Student: The target is an RpiR family transcriptional regulator from the Sinorhizobium/Ensifer group.

Its sequence is: MESTTVSTSHGNAVAETNAAQRRPGDMGELKRMFASRALRLPRQLEQIALVALAKPDLVAFGSARSIALACAVSPTTVARFATVLGFDDFRDLKAFFQQHLRNARMVSASA

The starting minibinder is: PNPNGGEISKQMAEELFQDLSQVFKEELERKGIDPNSERFKRLVRLVERNIRRYLARGRALPQ

In silico complex, binder last:
């Protein structure tokens, strides 16, 4: 009678969770992550996301403290924002935004 | 260009709103949600309202 069962095989859910745990590879993927999570992010993290998307140079050239001041959150909340999105830490998030701005300059800099 | 580095201008807020709303709609379609369905329309309204609320707060927060 040990059948068992609750085989909670989460194959599909795990695949979606793994996709959500991976850091984004480019800005389009980051925007899709924000759009999918807009109903589920804590208020403070969503606020950081929206400011970062509107002003990517604030993240690329700022600090956890300067972003925290801009968003009226703590620097700890800014660090948590990075890890929730799958980055290793704030420096990894900052480098992602720096790379995005380099790519944007290449597209628009042909003069 | 607005002089305060943390505030989002009204124009930036509107452009971001439209960009994120479009991205969210495309994501729902990618997940197979019919864009003519009431479920699609309701999810879009909820997300758009939340995005507007947060953008308005970002423009209005002095501290």
């Amino acid at each position: 009678m040990e059948s068992t069962t609750v085989s909670t095989s989460h194959g599909n859910a795990v695949a979606e969770t793994n996709a959500a745990q991976r850091r984004p590879g480019d800005m389009g993927e980051l925007k899709r992550m924000f759009a999918s999570r807009a109903l589920r992010l804590p208020r403070q993290l969503e606020q950081i996301a929206l400011v970062a998307l509107a002003k990517p140079d604030l993240v690329a050239f700022g600090s956890a403290r300067s972003i925290a001041l801009a968003c009226a959150v703590s620097p700890t909340t800014v660090a948590r924002f990075a890890t929730v999105l799958g980055f290793d830490d704030f420096r990894d998030l900052k480098a992602f935004f720096q790379q995005h701005l380099r790519n944007a300059r290449m597209v628009s800099a042909s003069a | 260009p607005n002089p305060n580095g943390g505030e989002i201008s009204k124009q930036m807020a509107e452009e971001l709103f439209q960009d994120l709303s479009q991205v969210f709609k495309e994501e729902l379609e990618r997940k197979g949600i019919d864009p003519n369905s009431e479920r699609f329309k309701r999810l879009v309204r909820l997300v758009e309202r939340n995005i507007r609320r947060y953008l308005a707060r970002g423009r209005a927060l002095p501290q």

Tutor: The structures and binding effects here are all computed estimates, which only experiments could confirm.

Student: What does Asn50→His do, in the binder's second helix?

Tutor: The starting design has no reliable placement on the target, so the contacts of its residues, Asn50 included, are unknown. The variant scores about level with it, and the start remains the working design. His50 has no dependable contacts either.

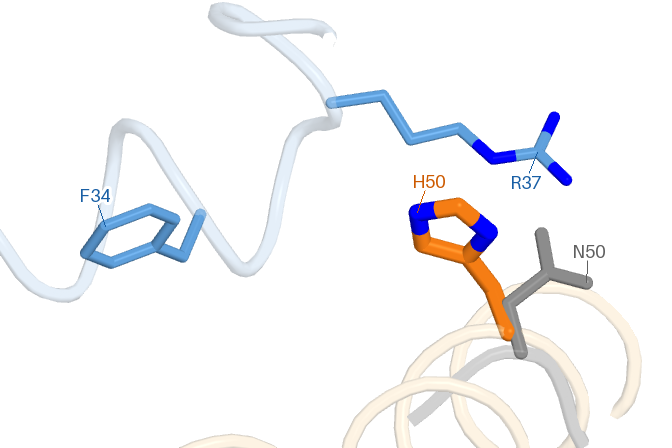
Asn50→His is shown near target Phe34 and Arg37, with the old binder overlaid on the new pose, the old side chain gray, the new one orange and target residues blue. Throughout, dashed lines are the polar contacts of just the one model drawn; the description keeps to bonds found in a majority of the models.

Student: What about Gly6→Trp in the opening loop, with Glu27→Asn in the first helix?

Tutor: Neither original residue has a known partner. The pair is disfavored by the calculation and dropped. Placement stays uncertain, so contacts cannot say whether the bulkier loop or the lost charge matters.

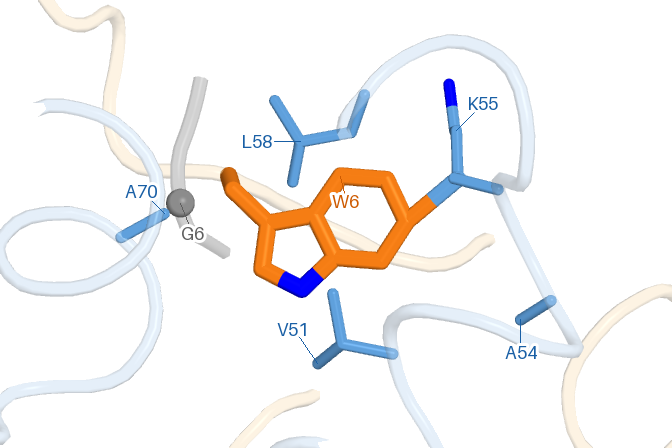
Gly6→Trp is shown with target Val51, Ala54, Lys55, Leu58 and Ala70.

Student: And Leu20→Gly in the first helix, with Ile51→Gln in the second?

Tutor: Both replace hydrophobic side chains whose contacts are unresolved. Computed binding goes down, and the variant has no trustworthy pose. Glycine tends to loosen helices and glutamine adds polarity, so the binder's own fold might suffer.

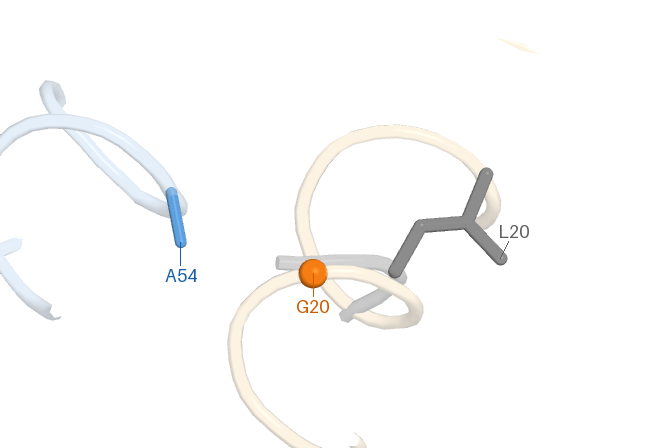
Leu20→Gly appears beside target Ala54, with the old binder overlaid on the new pose.

Student: How does Glu27→Arg fare alongside Leu46→Ala?

Tutor: This reverses a charge on the first helix and shortens a side chain on the second, neither with assigned contacts. The variant scores below the working design. Its position on the target is unclear, leaving the cause open.

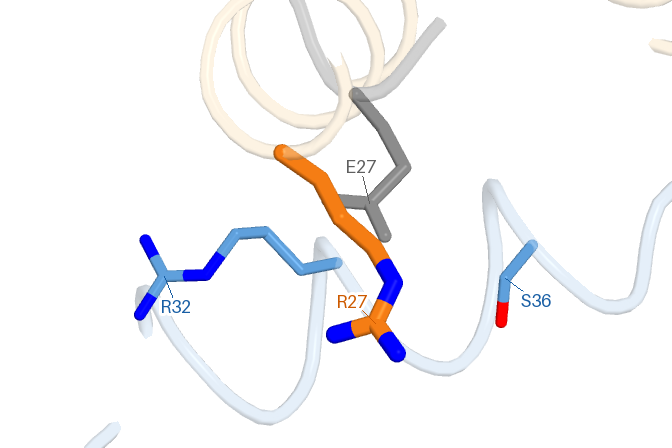
Glu27→Arg is shown with target Arg32 and Ser36.

Student: Suppose we combine Asn4→Trp in the opening loop with Asn50→Trp.

Tutor: Two small polar residues without known partners become large aromatics. The modelled interaction gets weaker. Tryptophan can bury much surface given a suitable hollow, but no dependable fit emerges for either ring.

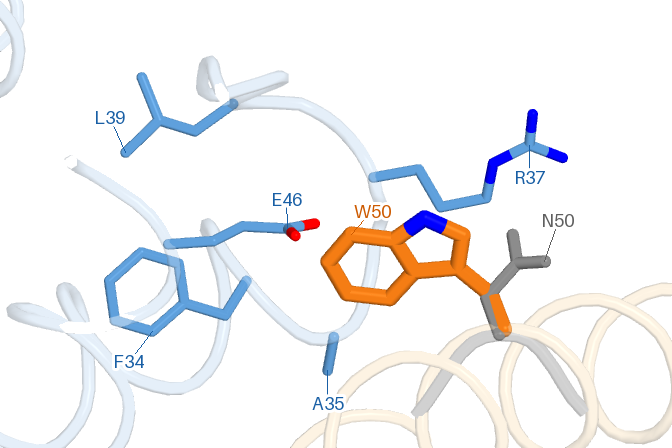
Asn50→Trp appears among target Phe34, Ala35, Arg37, Leu39 and Glu46, with the old binder superimposed on the new pose.

Student: What happens with Ile8→Lys in the loop and Tyr54→Glu in the second helix?

Tutor: What the isoleucine and tyrosine touch is uncertain. Replacing them is predicted to destabilize the complex. The new residues cannot be placed reliably either, though charges could be costly if these positions face nonpolar surface.

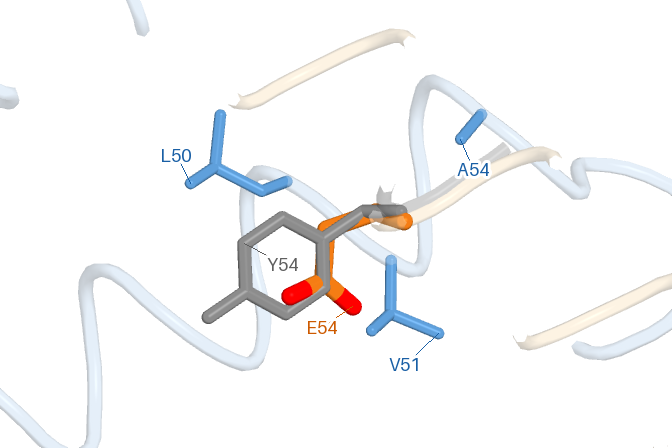
Binder Tyr54→Glu appears with target Leu50, Val51 and Ala54, the old binder overlaid on the new pose.

Student: And the loop change Glu7→Ile alone?

Tutor: Glu7 has no established partner. Computed binding is essentially unchanged, so the change is not kept. Trading this charge for a branched hydrocarbon leaves the pose unsettled.

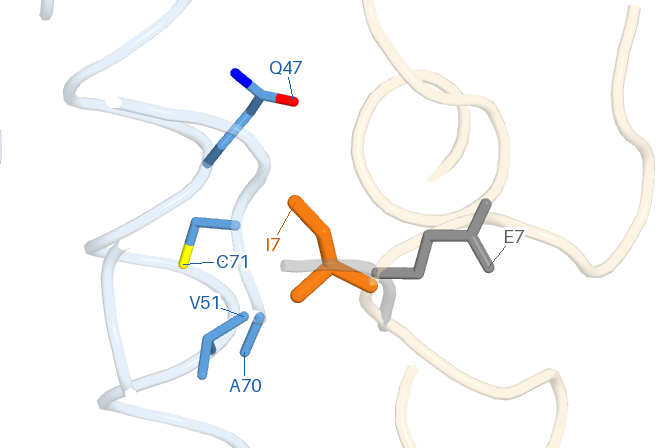
Glu7→Ile is shown near target Gln47, Val51, Ala70 and Cys71, with the old binder superimposed on the new pose.

Student: What about Phe24→Ala together with Glu27→Arg?

Tutor: These sit about a turn apart on the first helix, their partners undetermined. The calculation disfavors the variant, and no reliable contacts explain why. Each variant replacing Glu27 so far scores lower, but each carries another change, so Glu27 cannot be singled out.

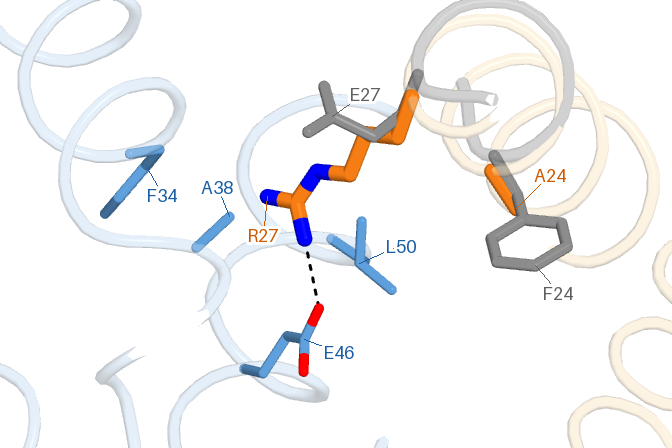
Phe24→Ala and Glu27→Arg appear with target Phe34, Ala38, Glu46 and Leu50, the old binder overlaid on the new pose.

Student: How do Leu20→Phe and Tyr54→Asn do together?

Tutor: The first helix gains a ring and the second loses one, again at sites with unknown contacts. Computed binding falls. Without a credible pose, crowding at position 20 cannot be told apart from unsuitable polarity at 54.

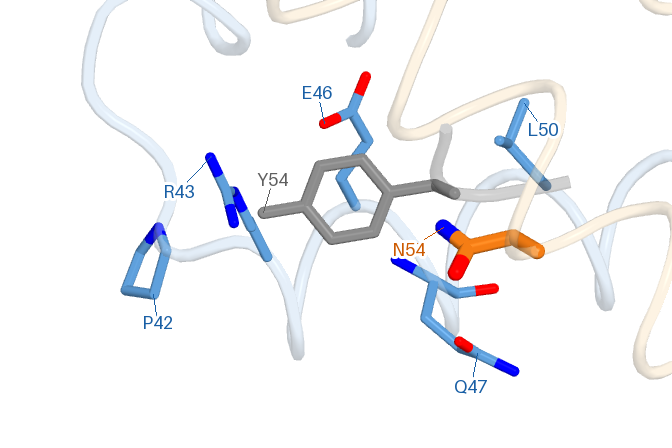
Tyr54→Asn is shown with target Pro42, Arg43, Glu46, Gln47 and Leu50.

Student: What does Val47→Met do in the second helix?

Tutor: Val47's neighbors on the target are undefined. The variant scores about the same as the start and is set aside. Met47 just grazes target Ala35, probably too little contact to matter.

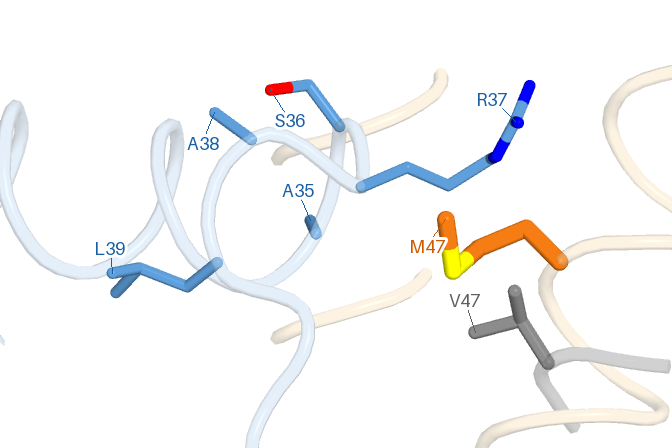
Val47→Met appears beside the target stretch from Ala35 to Leu39.

Student: And Asp19→Met in the first helix?

Tutor: Asp19 cannot be assigned a partner in the starting design. The modelled interaction weakens, and the methionine finds no clear site. The negative charge may be useful, though these uncertain poses cannot show how.

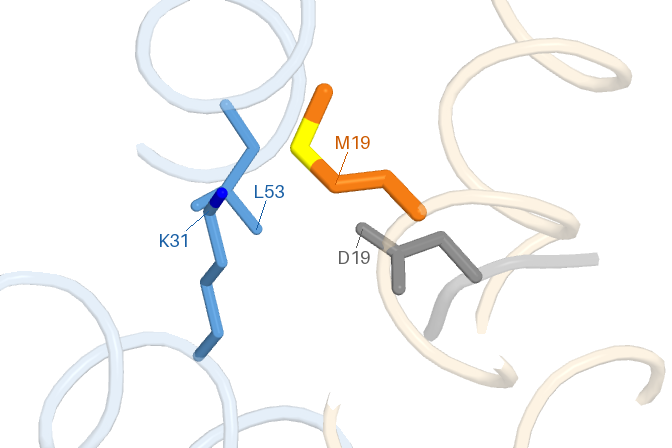
Asp19→Met is shown with target Lys31 and Leu53.

Student: What comes of Asn4→Tyr?

Tutor: This loop asparagine has no known contact, and replacing it leaves computed binding about where it is. Tyr4 rests against target Ala70, but covering such a small side chain apparently adds little. Asn4 stays.

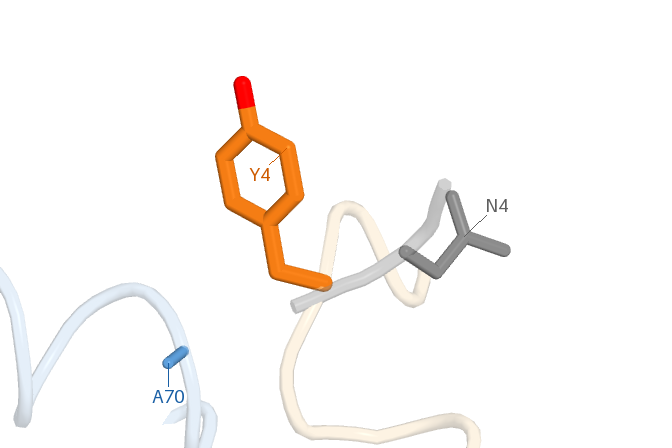
Asn4→Tyr appears beside target Ala70, with the old binder superimposed on the new pose.

Student: How about Phe24→Tyr?

Tutor: This adds a hydroxyl to a ring whose surroundings are unresolved. The calculation has no real preference, and no dependable contact appears for the tyrosine. The start is still the working design.

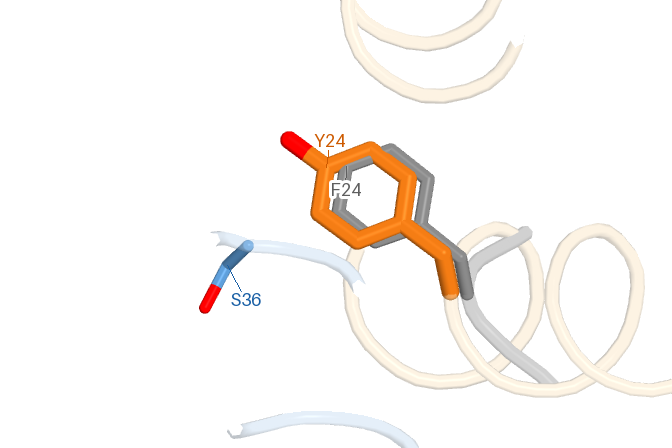
Phe24→Tyr is shown near target Ser36, with the old binder overlaid on the new pose.

Student: What happens with Ile8→Leu and Tyr54→Ala?

Tutor: As before, neither old residue has defined contacts. This pair is favored by the calculation and becomes the working design. Binder Leu8 brushes target Leu50 and Ala54, while the binder's own Ala54 sits against target Glu46. A small, helix-friendly residue may let the second helix approach more closely, which glutamate and asparagine might not allow. However, every change at 8 or 54 comes paired, so neither earns the credit alone.

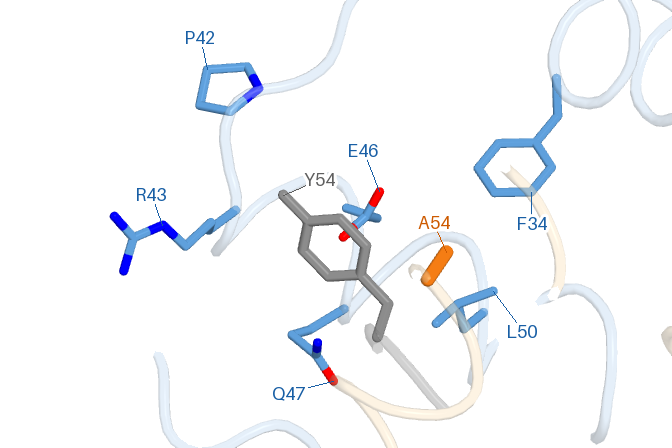
Tyr54→Ala is shown with target Phe34, Pro42, Arg43, Glu46, Gln47 and Leu50.

Student: On that design, what do Asn50→His and Gly58→Ile do?

Tutor: Both lie in the second helix, where Asn50 makes no consistent target contact and Gly58 only skims target Gln47 and Leu50. The modelled interaction gets much stronger, and both changes are carried forward.

His50 lies against target Leu39 and Glu46, and hydrogen bonds to Glu46 and to the backbone of target Ala38. Ile58 nestles against target Gln47, Leu50 and Val51. Elsewhere, binder Ile51 gains contact with target Phe34, while binder Phe24 leaves target Ser36.

Isoleucine plausibly fills space that glycine leaves empty and steadies the helix, while histidine supplies both a flat surface and polar nitrogens. Asn50→His alone makes little difference on the start, so either Ile58 does most of the work or histidine needs this newer setting.

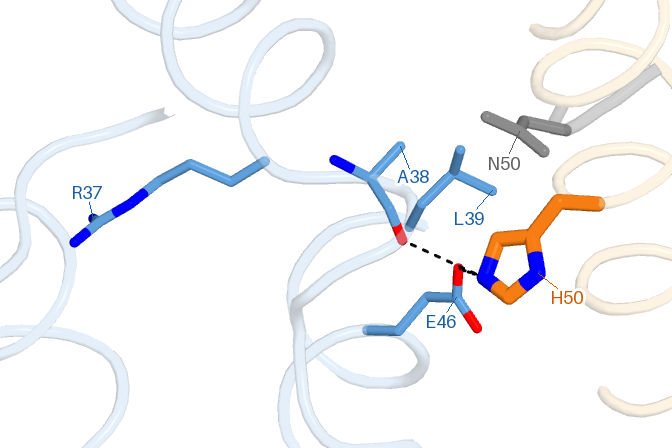
Asn50→His is shown with target Arg37, Ala38, Leu39 and Glu46.

Student: What does Glu7→Ile do in this working design?

Tutor: Here Glu7 makes a backbone hydrogen bond to target Lys55. Computed binding goes up, and the change is kept. Ile7 preserves that bond and adds contact with target Val51 and Ala70, a nonpolar patch that likely suits it better than a charged residue. The gain comes despite losing a salt bridge between binder Glu27 and target Arg32. The same change is neutral on the start, perhaps because it pays only once the rest of the binder is seated.

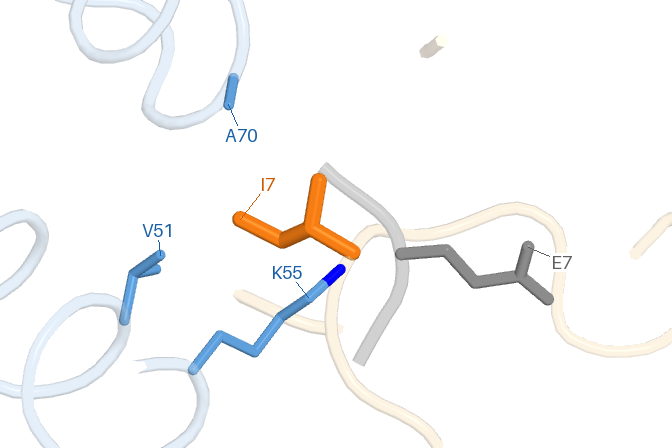
Glu7→Ile is shown with target Val51, Lys55 and Ala70.

Student: And Ile7→Trp with Leu20→Lys?

Tutor: Ile7 holds the contacts just described, and Leu20 lies against target Lys31, Phe34 and Leu53. The variant scores far below the working design and is dropped. It no longer has a reliable pose. Lysine would bring positive charge into a largely hydrophobic site beside target Lys31, and tryptophan may be too bulky for the loop's patch. Either or both could be responsible.

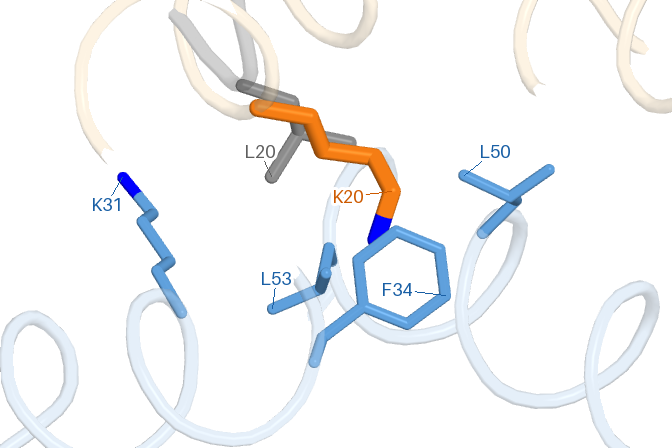
Leu20→Lys appears with target Lys31, Phe34, Leu50 and Leu53, the variant overlaid on the earlier design's pose.

Student: Which design ranks highest overall?

Tutor: The one carrying Glu7→Ile, Ile8→Leu, Asn50→His, Tyr54→Ala and Gly58→Ile. It scores far above the start and has a confidently predicted interface.

Its sequence is: PNPNGGILSKQMAEELFQDLSQVFKEELERKGIDPNSERFKRLVRLVERHIRRALARIRALPQ

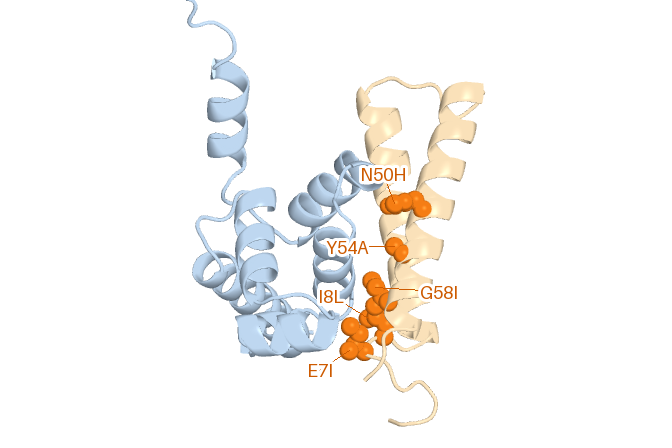
The whole final complex shows the target in pale blue and the binder in pale orange, with side chains that differ from the start as orange spheres.

Student: So what does this target want from a binder?

Tutor: The predictions favor a broad hydrophobic face with a few well-placed polar groups. In the binder's opening loop, that means aliphatic residues: Ile7 against target Val51 and Ala70, and Leu8, which in this design lies along target Lys55.

On the first helix, Met12 also meets target Lys55, and Leu16 covers target Leu50, Leu53 and Ala54. Binder Leu20, Val23 and Phe24 extend the nonpolar face across target Lys31, Arg32, Phe34 and Ala35. Binder Asp19 forms a salt bridge with target Lys31, which may explain why methionine is disfavored there.

On the second helix, the favored combination is a hydrogen-bonding histidine at 50 and a small alanine at 54, both by target Glu46, with a branched hydrophobic residue at 58. Binder Val47 and Leu55 meet target Leu39 and Leu50 respectively, and Leu61, in the loop beyond, reaches target Cys71 and Ala72. Binder Arg57 touches target Arg43, a possible repulsion that no variant tests.

The predictions argue against replacing the acid at 19 with a hydrophobic residue. More tentatively, since the evidence comes from paired changes, they discourage replacing Leu20, putting charges at 8 and 54, and placing tryptophan in the opening loop.